# Mutations in a minibinder against a LAGLIDADG homing endonuclease

The target is a LAGLIDADG homing endonuclease from Rotaria sp. Silwood2.

Target sequence: MNIRQRYPLFNEQKVGANIIKELFKLTDDDFKQANPKHNGVIGFESWYIDFNGNLQCITRDVELFIYLRDVKHIPIMLLDTKIMVVLPKHLPPQCSVIIKGVPNTFSIDDVKNEITNKYKSMYSIGELVGTNNGRTRYLRLDLTDTNEYKQLLNSGIICIEGQCLHVF

Starting binder sequence: MDKNRPATPEQQEVIQKLWEAMQTDSIEDYEKAVVLYRELASLLGVDEDSLFLGLISTDGLAQ

Predicted structure:
């Protein structure tokens, strides 16, 4: 993520590794308490420090991603530096379901409320900009649970406000 | 498991572009993200179905 309010703090791989180590030192016990069935060592698959000095981290661990999404789980300071975790607006596309042909009369707020009740792992839902033809548009639905989005992709449909719509 | 490894320069370039594409709602950036995600999974040697992108950001005290 590009972070507009940051000074370059992390300009060495050693510093990035130490920041990550301290983060997990401070959060490991609470994470395990919140996720008692989680197996293995928590950590990021890969990381680097970008040109703005922001630490960018990739995880394959959905429980860790969800845990770090909650600002109350984030230490205020790491290595005497104030930190802020910023998550992407969208999940990677393999976690996305595209809902085709959603009538423009279906407000995004009503759709969002219905989807939130049906799919517990909803990360985001919104119009895919550039798809509105004046009557319908596509929506992008991001889900953190693999079973939920694969079930939708396998069925090929989602029913919203009494109308079954194609997904892909 | 080899976690917390620094990204290679090639990985860094793809991650940065993917991150940027994941910040917008446009169909063009969604389509870019599809390609970039496949490329990143290949570079990391992992299954496309198992990758999330999280960012830890530092907020400088001078702000």
């Amino acid at each position: 993520m590009n972070i507009r309010q940051r000074y370059p703090l992390f300009n060495e791989q050693k510093v990035g590794a130490n920041i990550i180590k301290e983060l997990f030192k401070l959060t490991d016990d609470d994470f395990k308490q919140a996720n008692p069935k989680h197996n293995g060592v928590i950590g990021f698959e890969s990381w680097y420090i970008d040109f703005n000095g922001n630490l960018q981290c990739i995880t394959r661990d959905v429980e860790l991603f969800i845990y770090l999404r909650d600002v109350k789980h984030i230490p205020i300071m790491l290595l005497d530096t104030k930190i802020m975790v910023v998550l992407p607006k969208h999940l990677p596309p393999q976690c996305s379901v595209i809902i085709k042909g959603v009538p423009n009369t279906f407000s995004i707020d009503d759709v969002k409320n219905e989807i939130t009740n049906k799919y517990k792992s909803m990360y985001s839902i919104g119009e895919l900009v550039g798809t509105n033809n004046g009557r319908t548009r596509y929506l992008r639905l991001d889900l953190t649970d693999t079973n939920e989005y694969k079930q939708l992709l396998n069925s090929g449909i989602i029913c919203i406000e009494g109308q079954c719509l194609h997904v892909f | 498991m080899d976690k917390n490894r620094p990204a290679t320069p090639e990985q860094q370039e793809v991650i940065q572009k993917l991150w940027e594409a994941m910040q917008t709602d446009s169909i063009e950036d969604y389509e870019k993200a599809v390609v970039l995600y496949r490329e990143l999974a290949s570079l990391l040697g992992v299954d496309e179905d198992s990758l999330f992108l999280g960012l830890i950001s530092t907020d400088g005290l001078a702000q």

All structures and binding effects described here come from computation, not from experiment.

1. What does D25M/D49E/I56Y do to the starting design, which serves as the parent? It gives a poorer predicted binder and is discarded. Binder loop residue D25 forms a salt bridge with target K89 and a hydrogen bond with target H90, and methionine gives up both. Binder E49 preserves the salt bridge to target K150, while Y56, on the binder's strand, adds contacts with target C57 and V85. The lost polar pairing is a plausible cause, though the bulk of tyrosine may also matter.

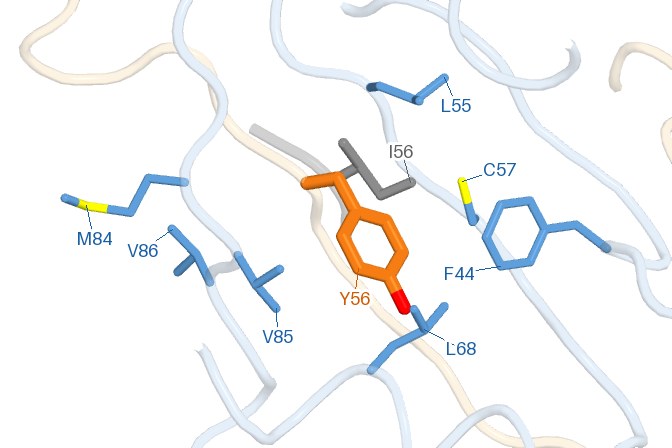
I56Y with target F44, L55, C57 and V85, showing the old side chain in gray, the new one in orange and target residues in blue. In every panel, a dashed line is a polar contact in that particular model; only those that persist from model to model count as bonds in the text.

2. How does R5F/Q16A/L51F compare with the parent? Predicted binding is about the same, so the parent stays. Binder loop position 5 bonds to target W47 through its backbone, which phenylalanine can do too. Alanine in the binder's first helix gives up a hydrogen bond to target Y48, and strand position 51 trades target I58 for R60 and a backbone bond to Q94. Gains and losses may offset each other.

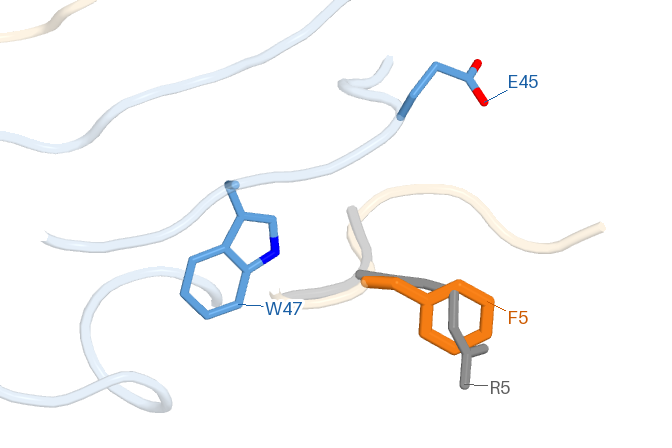
R5F beside target E45 and W47.

3. What follows from I27G/F52S/L61N? The mutations are predicted to destabilize the complex and are dropped. Binder F52 nestles against target V62, F65 and C95, whereas serine leaves that hydrophobic patch and loses the backbone bond to target T59. Glycine in the binder's second helix sheds contacts with target L128 and T131, and binder position 61 has no lasting partner either way. Lost nonpolar packing probably explains the result, but its share at each site is unknown.

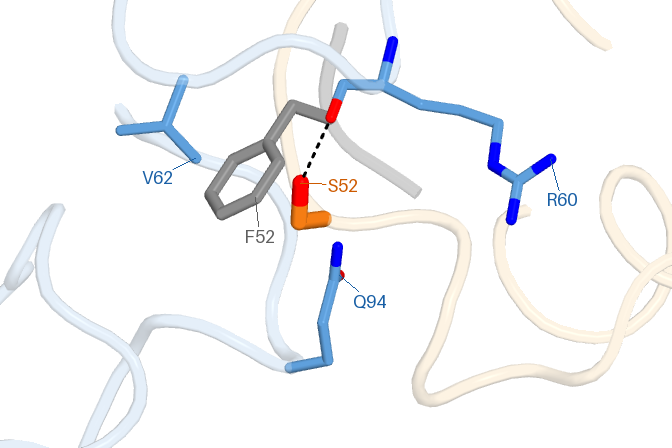
F52S near target R60, V62 and Q94, with the old binder overlaid on the new pose.

4. Does L51M/F52Y/A62M alter predicted binding? Hardly, and the parent is retained. On the binder's strand, M51 rests against target I58 as leucine does, and Y52 keeps the backbone bond to target T59 along with the V62, F65 and C95 contacts. Binder M62 only grazes target I3. The patch appears to accept an aromatic ring with or without a hydroxyl group.

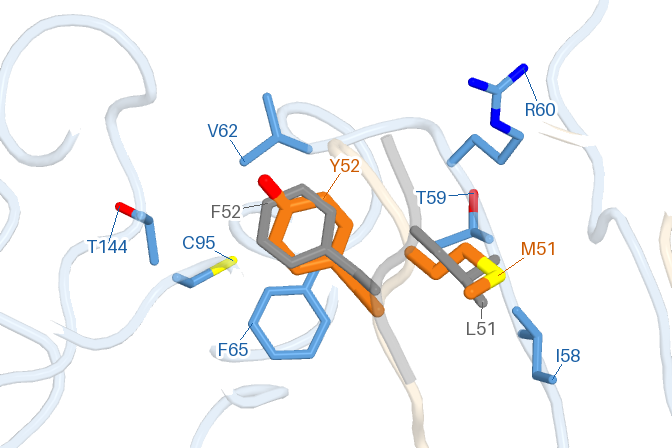
F52Y and L51M among target I58, T59, V62, F65 and C95.

5. How does V34P/I56V/L61W fare? It is level with the parent in predicted binding and is not adopted. Proline, often disruptive in a helix, still meets target P93. The shorter binder V56 keeps its backbone pairing with target L55 and exchanges target F44 for I83. In the binder's tail, W61 gains target I19 and G53, but hydrogen bonds to target V41 and K89 disappear elsewhere, perhaps cancelling any benefit.

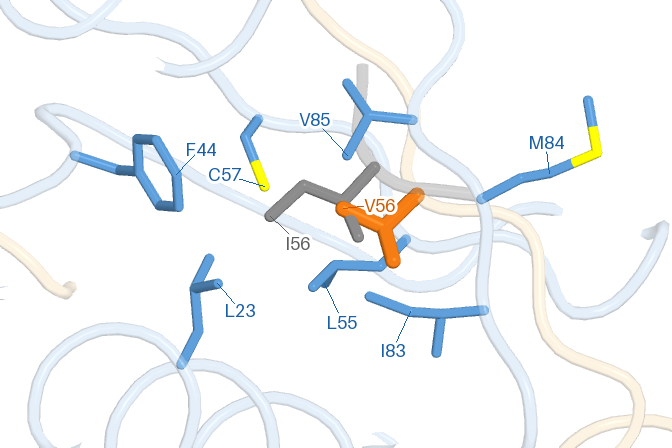
I56V with target F44, L55 and I83.

6. What is the effect of I15L/A62R/Q63I? Modelled stability is essentially unchanged, and the parent stands. Leucine in the binder's first helix covers target Y48 and I58 just as isoleucine does, suggesting that nonpolar character matters more there than branching. In the binder's tail, R62 reaches target Y7 without evident benefit, and position 63 still has no regular partner.

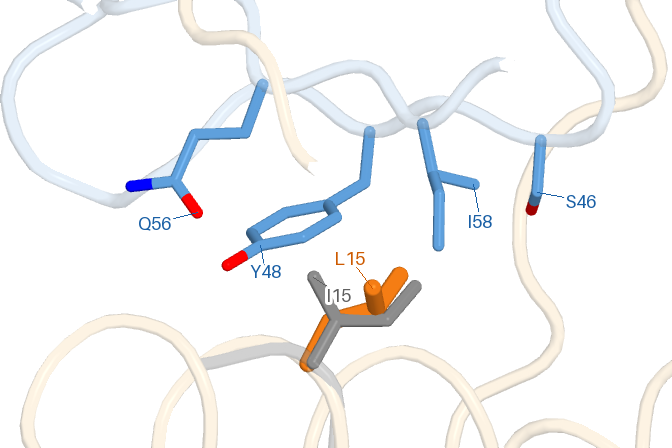
I15L next to target Y48, Q56 and I58.

7. Where does Y37H/S57A stand against the parent? It is a comparable predicted binder and is set aside. Histidine in the binder's second helix offers a ring and a polar group, as tyrosine does, and maintains both the contact with target P92 and the hydrogen bond to target Q94. Binder strand position 57 pairs with target M84 through backbone atoms, so that bond survives the removal of the serine hydroxyl.

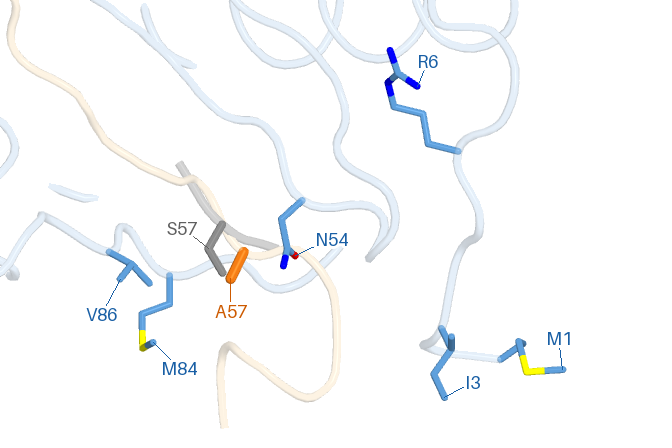
S57A near target N54, M84 and V86.

8. What happens with R5W/L55Q? Predicted binding barely moves, and neither mutation is kept. Binder W5 only brushes target W47, losing the backbone bond, and neighboring loop residues lose bonds to target V41 and F44. On the binder's strand, Q55 remains paired with target V86 and touches target N54 as well as Q56. Either the loop's lost bonds contribute little, or new contacts compensate.

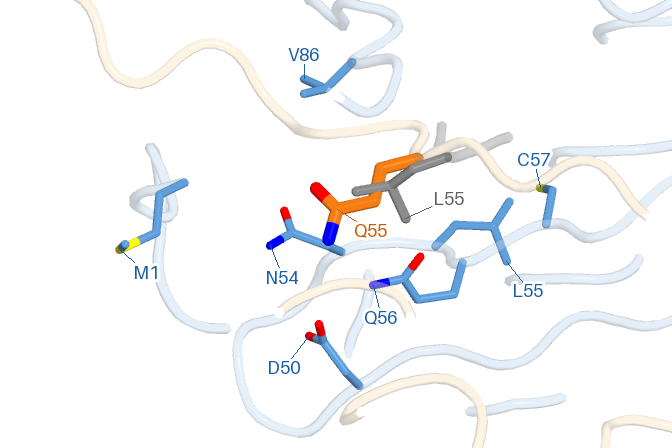
Binder mutation L55Q beside target N54, Q56 and V86.

9. How does the complex respond to F52W/D59F? Its predicted stability stays about the same, leaving the parent in place. The larger ring at binder position 52 still meets target V62 and C95 and adds R60 and T144, but loses target F65 and the backbone bond to T59. Binder F59 settles against target M84, which aspartate only skims. The extra bulk seems to rearrange contacts without net gain.

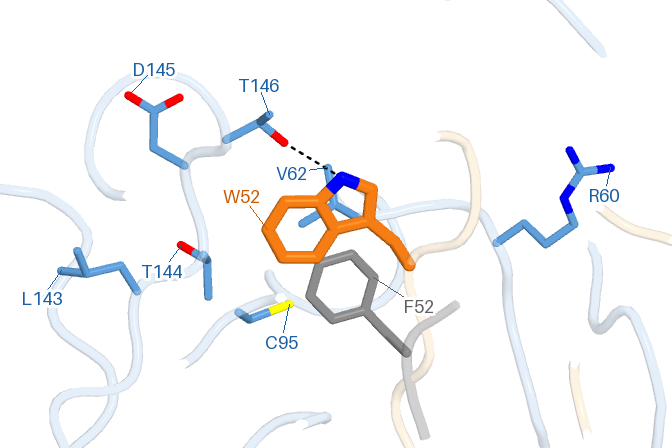
F52W with target R60, V62, C95 and T144.

10. Does Q16F/S57N make a difference? It makes no appreciable one to predicted binding, and the parent continues. Phenylalanine in the binder's first helix replaces the hydrogen bond to target Y48 with a nonpolar contact to target F51. Binder N57 keeps the backbone pairing with target M84 and adds a hydrogen bond to target N54. Together with the mutant carrying Q16A, this suggests that the bond from binder Q16 is dispensable.

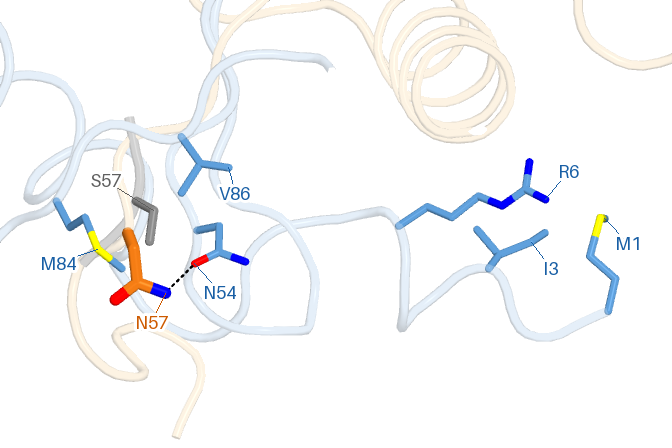
S57N alongside target N54, M84 and V86.

11. What comes of R5I/S57K/Q63E? The mutant roughly matches the parent in predicted binding and goes no further. Binder I5 loses the backbone bond to target W47, while E63 stays unengaged in the tail. Binder K57 lays its long side chain against target N54 and V86 and remains paired with target M84. That backbone pairing may be why alanine, asparagine and lysine are all tolerated here.

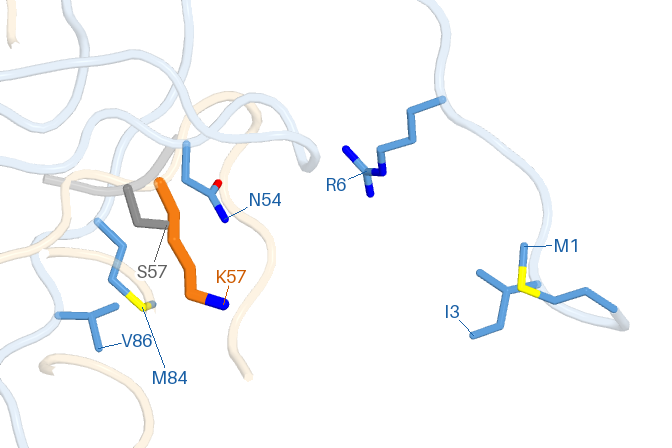
S57K with target N54, M84 and V86.

12. How does P6Q/A41Q/V46F perform? It is a better predicted binder and becomes the parent. Binder loop residue Q6 keeps proline's contact with target W47 and adds a hydrogen bond to target Q13, a natural partner for an amide. In the loop before the binder's strand, F46 spans target E45 and R60, where valine reaches only R60. Binder Q41, in the second helix, has no lasting target contact. The loop mutations are the likelier contributors, but none of the three is tested alone.

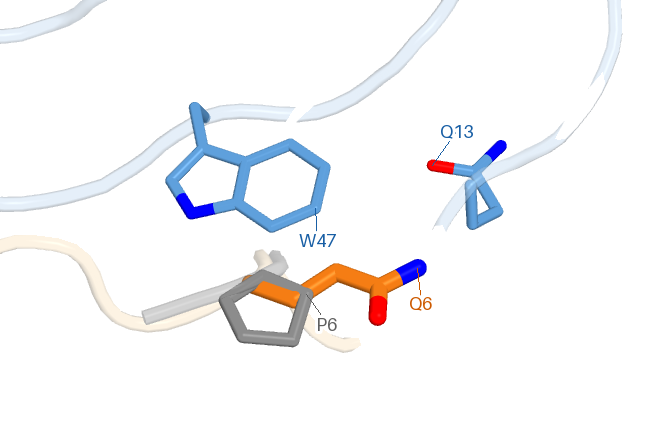
P6Q beside target Q13 and W47.

13. What does I27L/F46Y/I56L do to this parent? It leaves predicted binding much as it is and is not carried forward. Binder L27 keeps the backbone bond to target V129 and lies against target L128 and T131. Binder Y46 adds a hydrogen bond to target E45, possibly worth little when water competes for the same groups. Binder L56 stays paired with target L55 and swaps target I83 for C57 and V85, a similarly nonpolar setting.

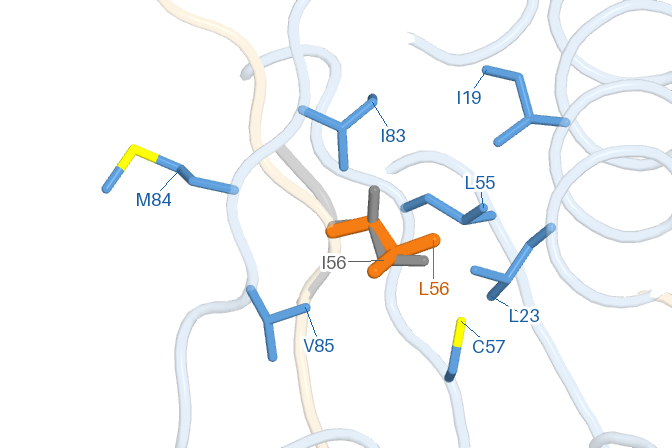
I56L among target L55, C57, I83 and V85.

14. What is the result of S50K/L53F? The pair is predicted to stabilize the complex, and this mutant takes over as parent. Serine at binder loop position 50 scarcely reaches the target, whereas lysine stretches along target C95, T146 and Y149. No salt bridge appears, so its long hydrocarbon stem may matter more than its charge. On the binder's strand, F53 retains target I58 and extends to target P92. Both plausibly cover unused surface, though their contributions cannot be separated.

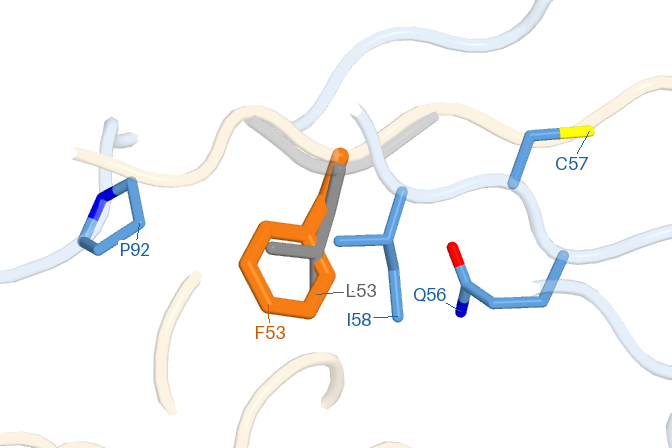
L53F with target I58 and P92.

15. How does K3P/Q12H/V34I compare? It is an equivalent predicted binder, so the parent is unchanged. Binder P3 touches target V41 but lacks lysine's hydrogen bond to it and its contacts with target G43 and E45. The loop seems to compensate, as binder R5 gains a backbone bond to target F44 and a salt bridge to target E45. In the binder's helices, H12 and I34 preserve the contacts with target Y48 and P93, respectively.

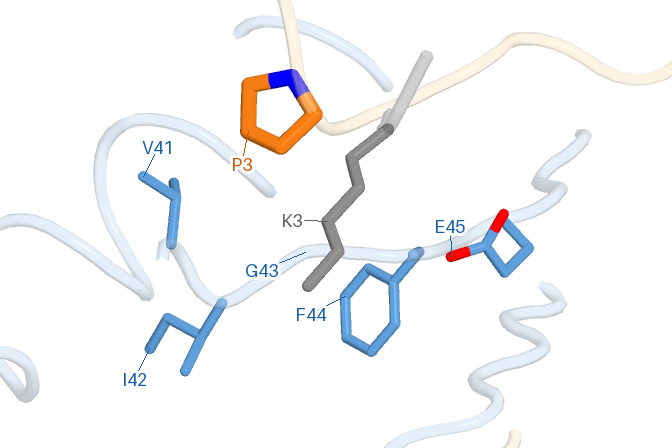
K3P near target V41, G43, F44 and E45.

16. Does M1K/Q12L/I56M shift predicted binding? Yes, the mutant is a poorer predicted binder and is rejected. Binder position 1 remains unengaged, and binder L12 still meets target Y48, although nearby binder Q16 loses its hydrogen bond to that residue. Binder M56 reaches target L23 but leaves target C57 and I83. Flexible methionine may fit this site less well than a branched side chain, but the contacts do not single out a cause.

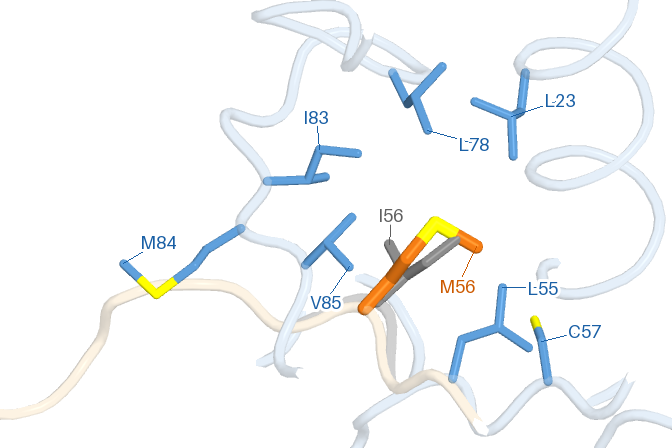
I56M among target L23, L55, C57 and I83.

17. What effect does F52L/D59K have? Computed binding is about even with the parent, which is retained. Binder L52 holds the backbone bond to target T59 and the contacts with V62 and F65, while losing target L91, C95 and T144. Reversing the charge at binder position 59 removes a salt bridge to target R4. The contacts do not readily explain why these losses cost so little, though leucine preserves nonpolar packing that serine cannot.

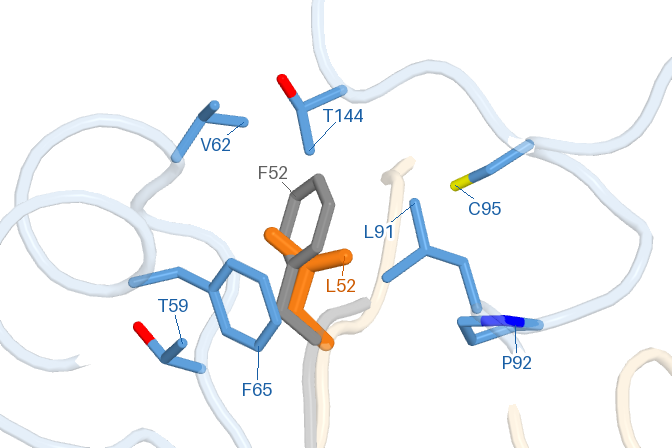
F52L with target T59, V62, F65, L91 and C95.

18. How does I15M/M22L turn out? It is neutral for predicted binding and is not taken up. Both positions lie in the binder's first helix. M15 still covers target Y48 and I58, and L22 keeps target P88, L91 and P92 while adding a backbone bond to target K89. Exchanging nonpolar side chains of similar size appears to preserve this face of the helix.

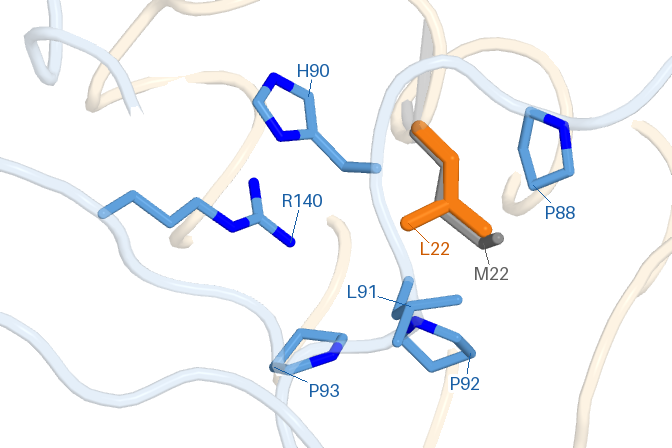
M22L beside target P88, H90, L91 and P92.

The best design overall is mutant 14, which carries P6Q/A41Q/V46F/S50K/L53F. It is a far better predicted binder than the starting design, and its interface is modelled with confidence.

Final binder sequence: MDKNRQATPEQQEVIQKLWEAMQTDSIEDYEKAVVLYRELQSLLGFDEDKLFFGLISTDGLAQ

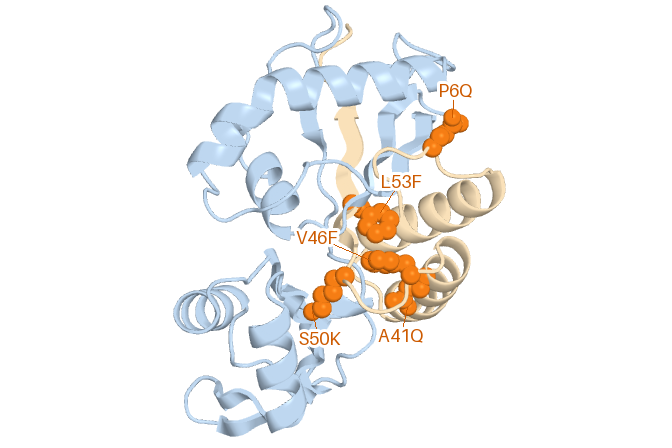
The whole final complex, with the target in pale blue, the binder in pale orange and side chains that differ from the start as orange spheres.

The predictions favor a binder whose strand, through positions 52 to 57, pairs its backbone with target L55, C57 and T59 on one side and target M84 and V86 on the other. Binder position 52 suits a sizeable hydrophobic side chain (F, Y, W or L), position 56 suits a branched aliphatic one (I, V or L), and position 57 is permissive. The binder's helices supply nonpolar surface at 15, 22 and 27 and rings at 19, 30 and 37, although W19 and Y30 are never varied. Between the helices, binder D25 complements target K89 and H90.

The predicted gains come with side chains that reach additional target surface: glutamine at binder position 6, an aromatic ring at 46, lysine at 50 and phenylalanine at 53. They arrive in groups, so no single one can claim the benefit. New contacts from the binder's tail bring no evident advantage.

The predictions argue against shrinking binder positions 27 and 52 to glycine and serine, replacing binder D25 with methionine, or placing tyrosine or methionine at binder position 56. Each of these cautions rests on a mutant with several mutations.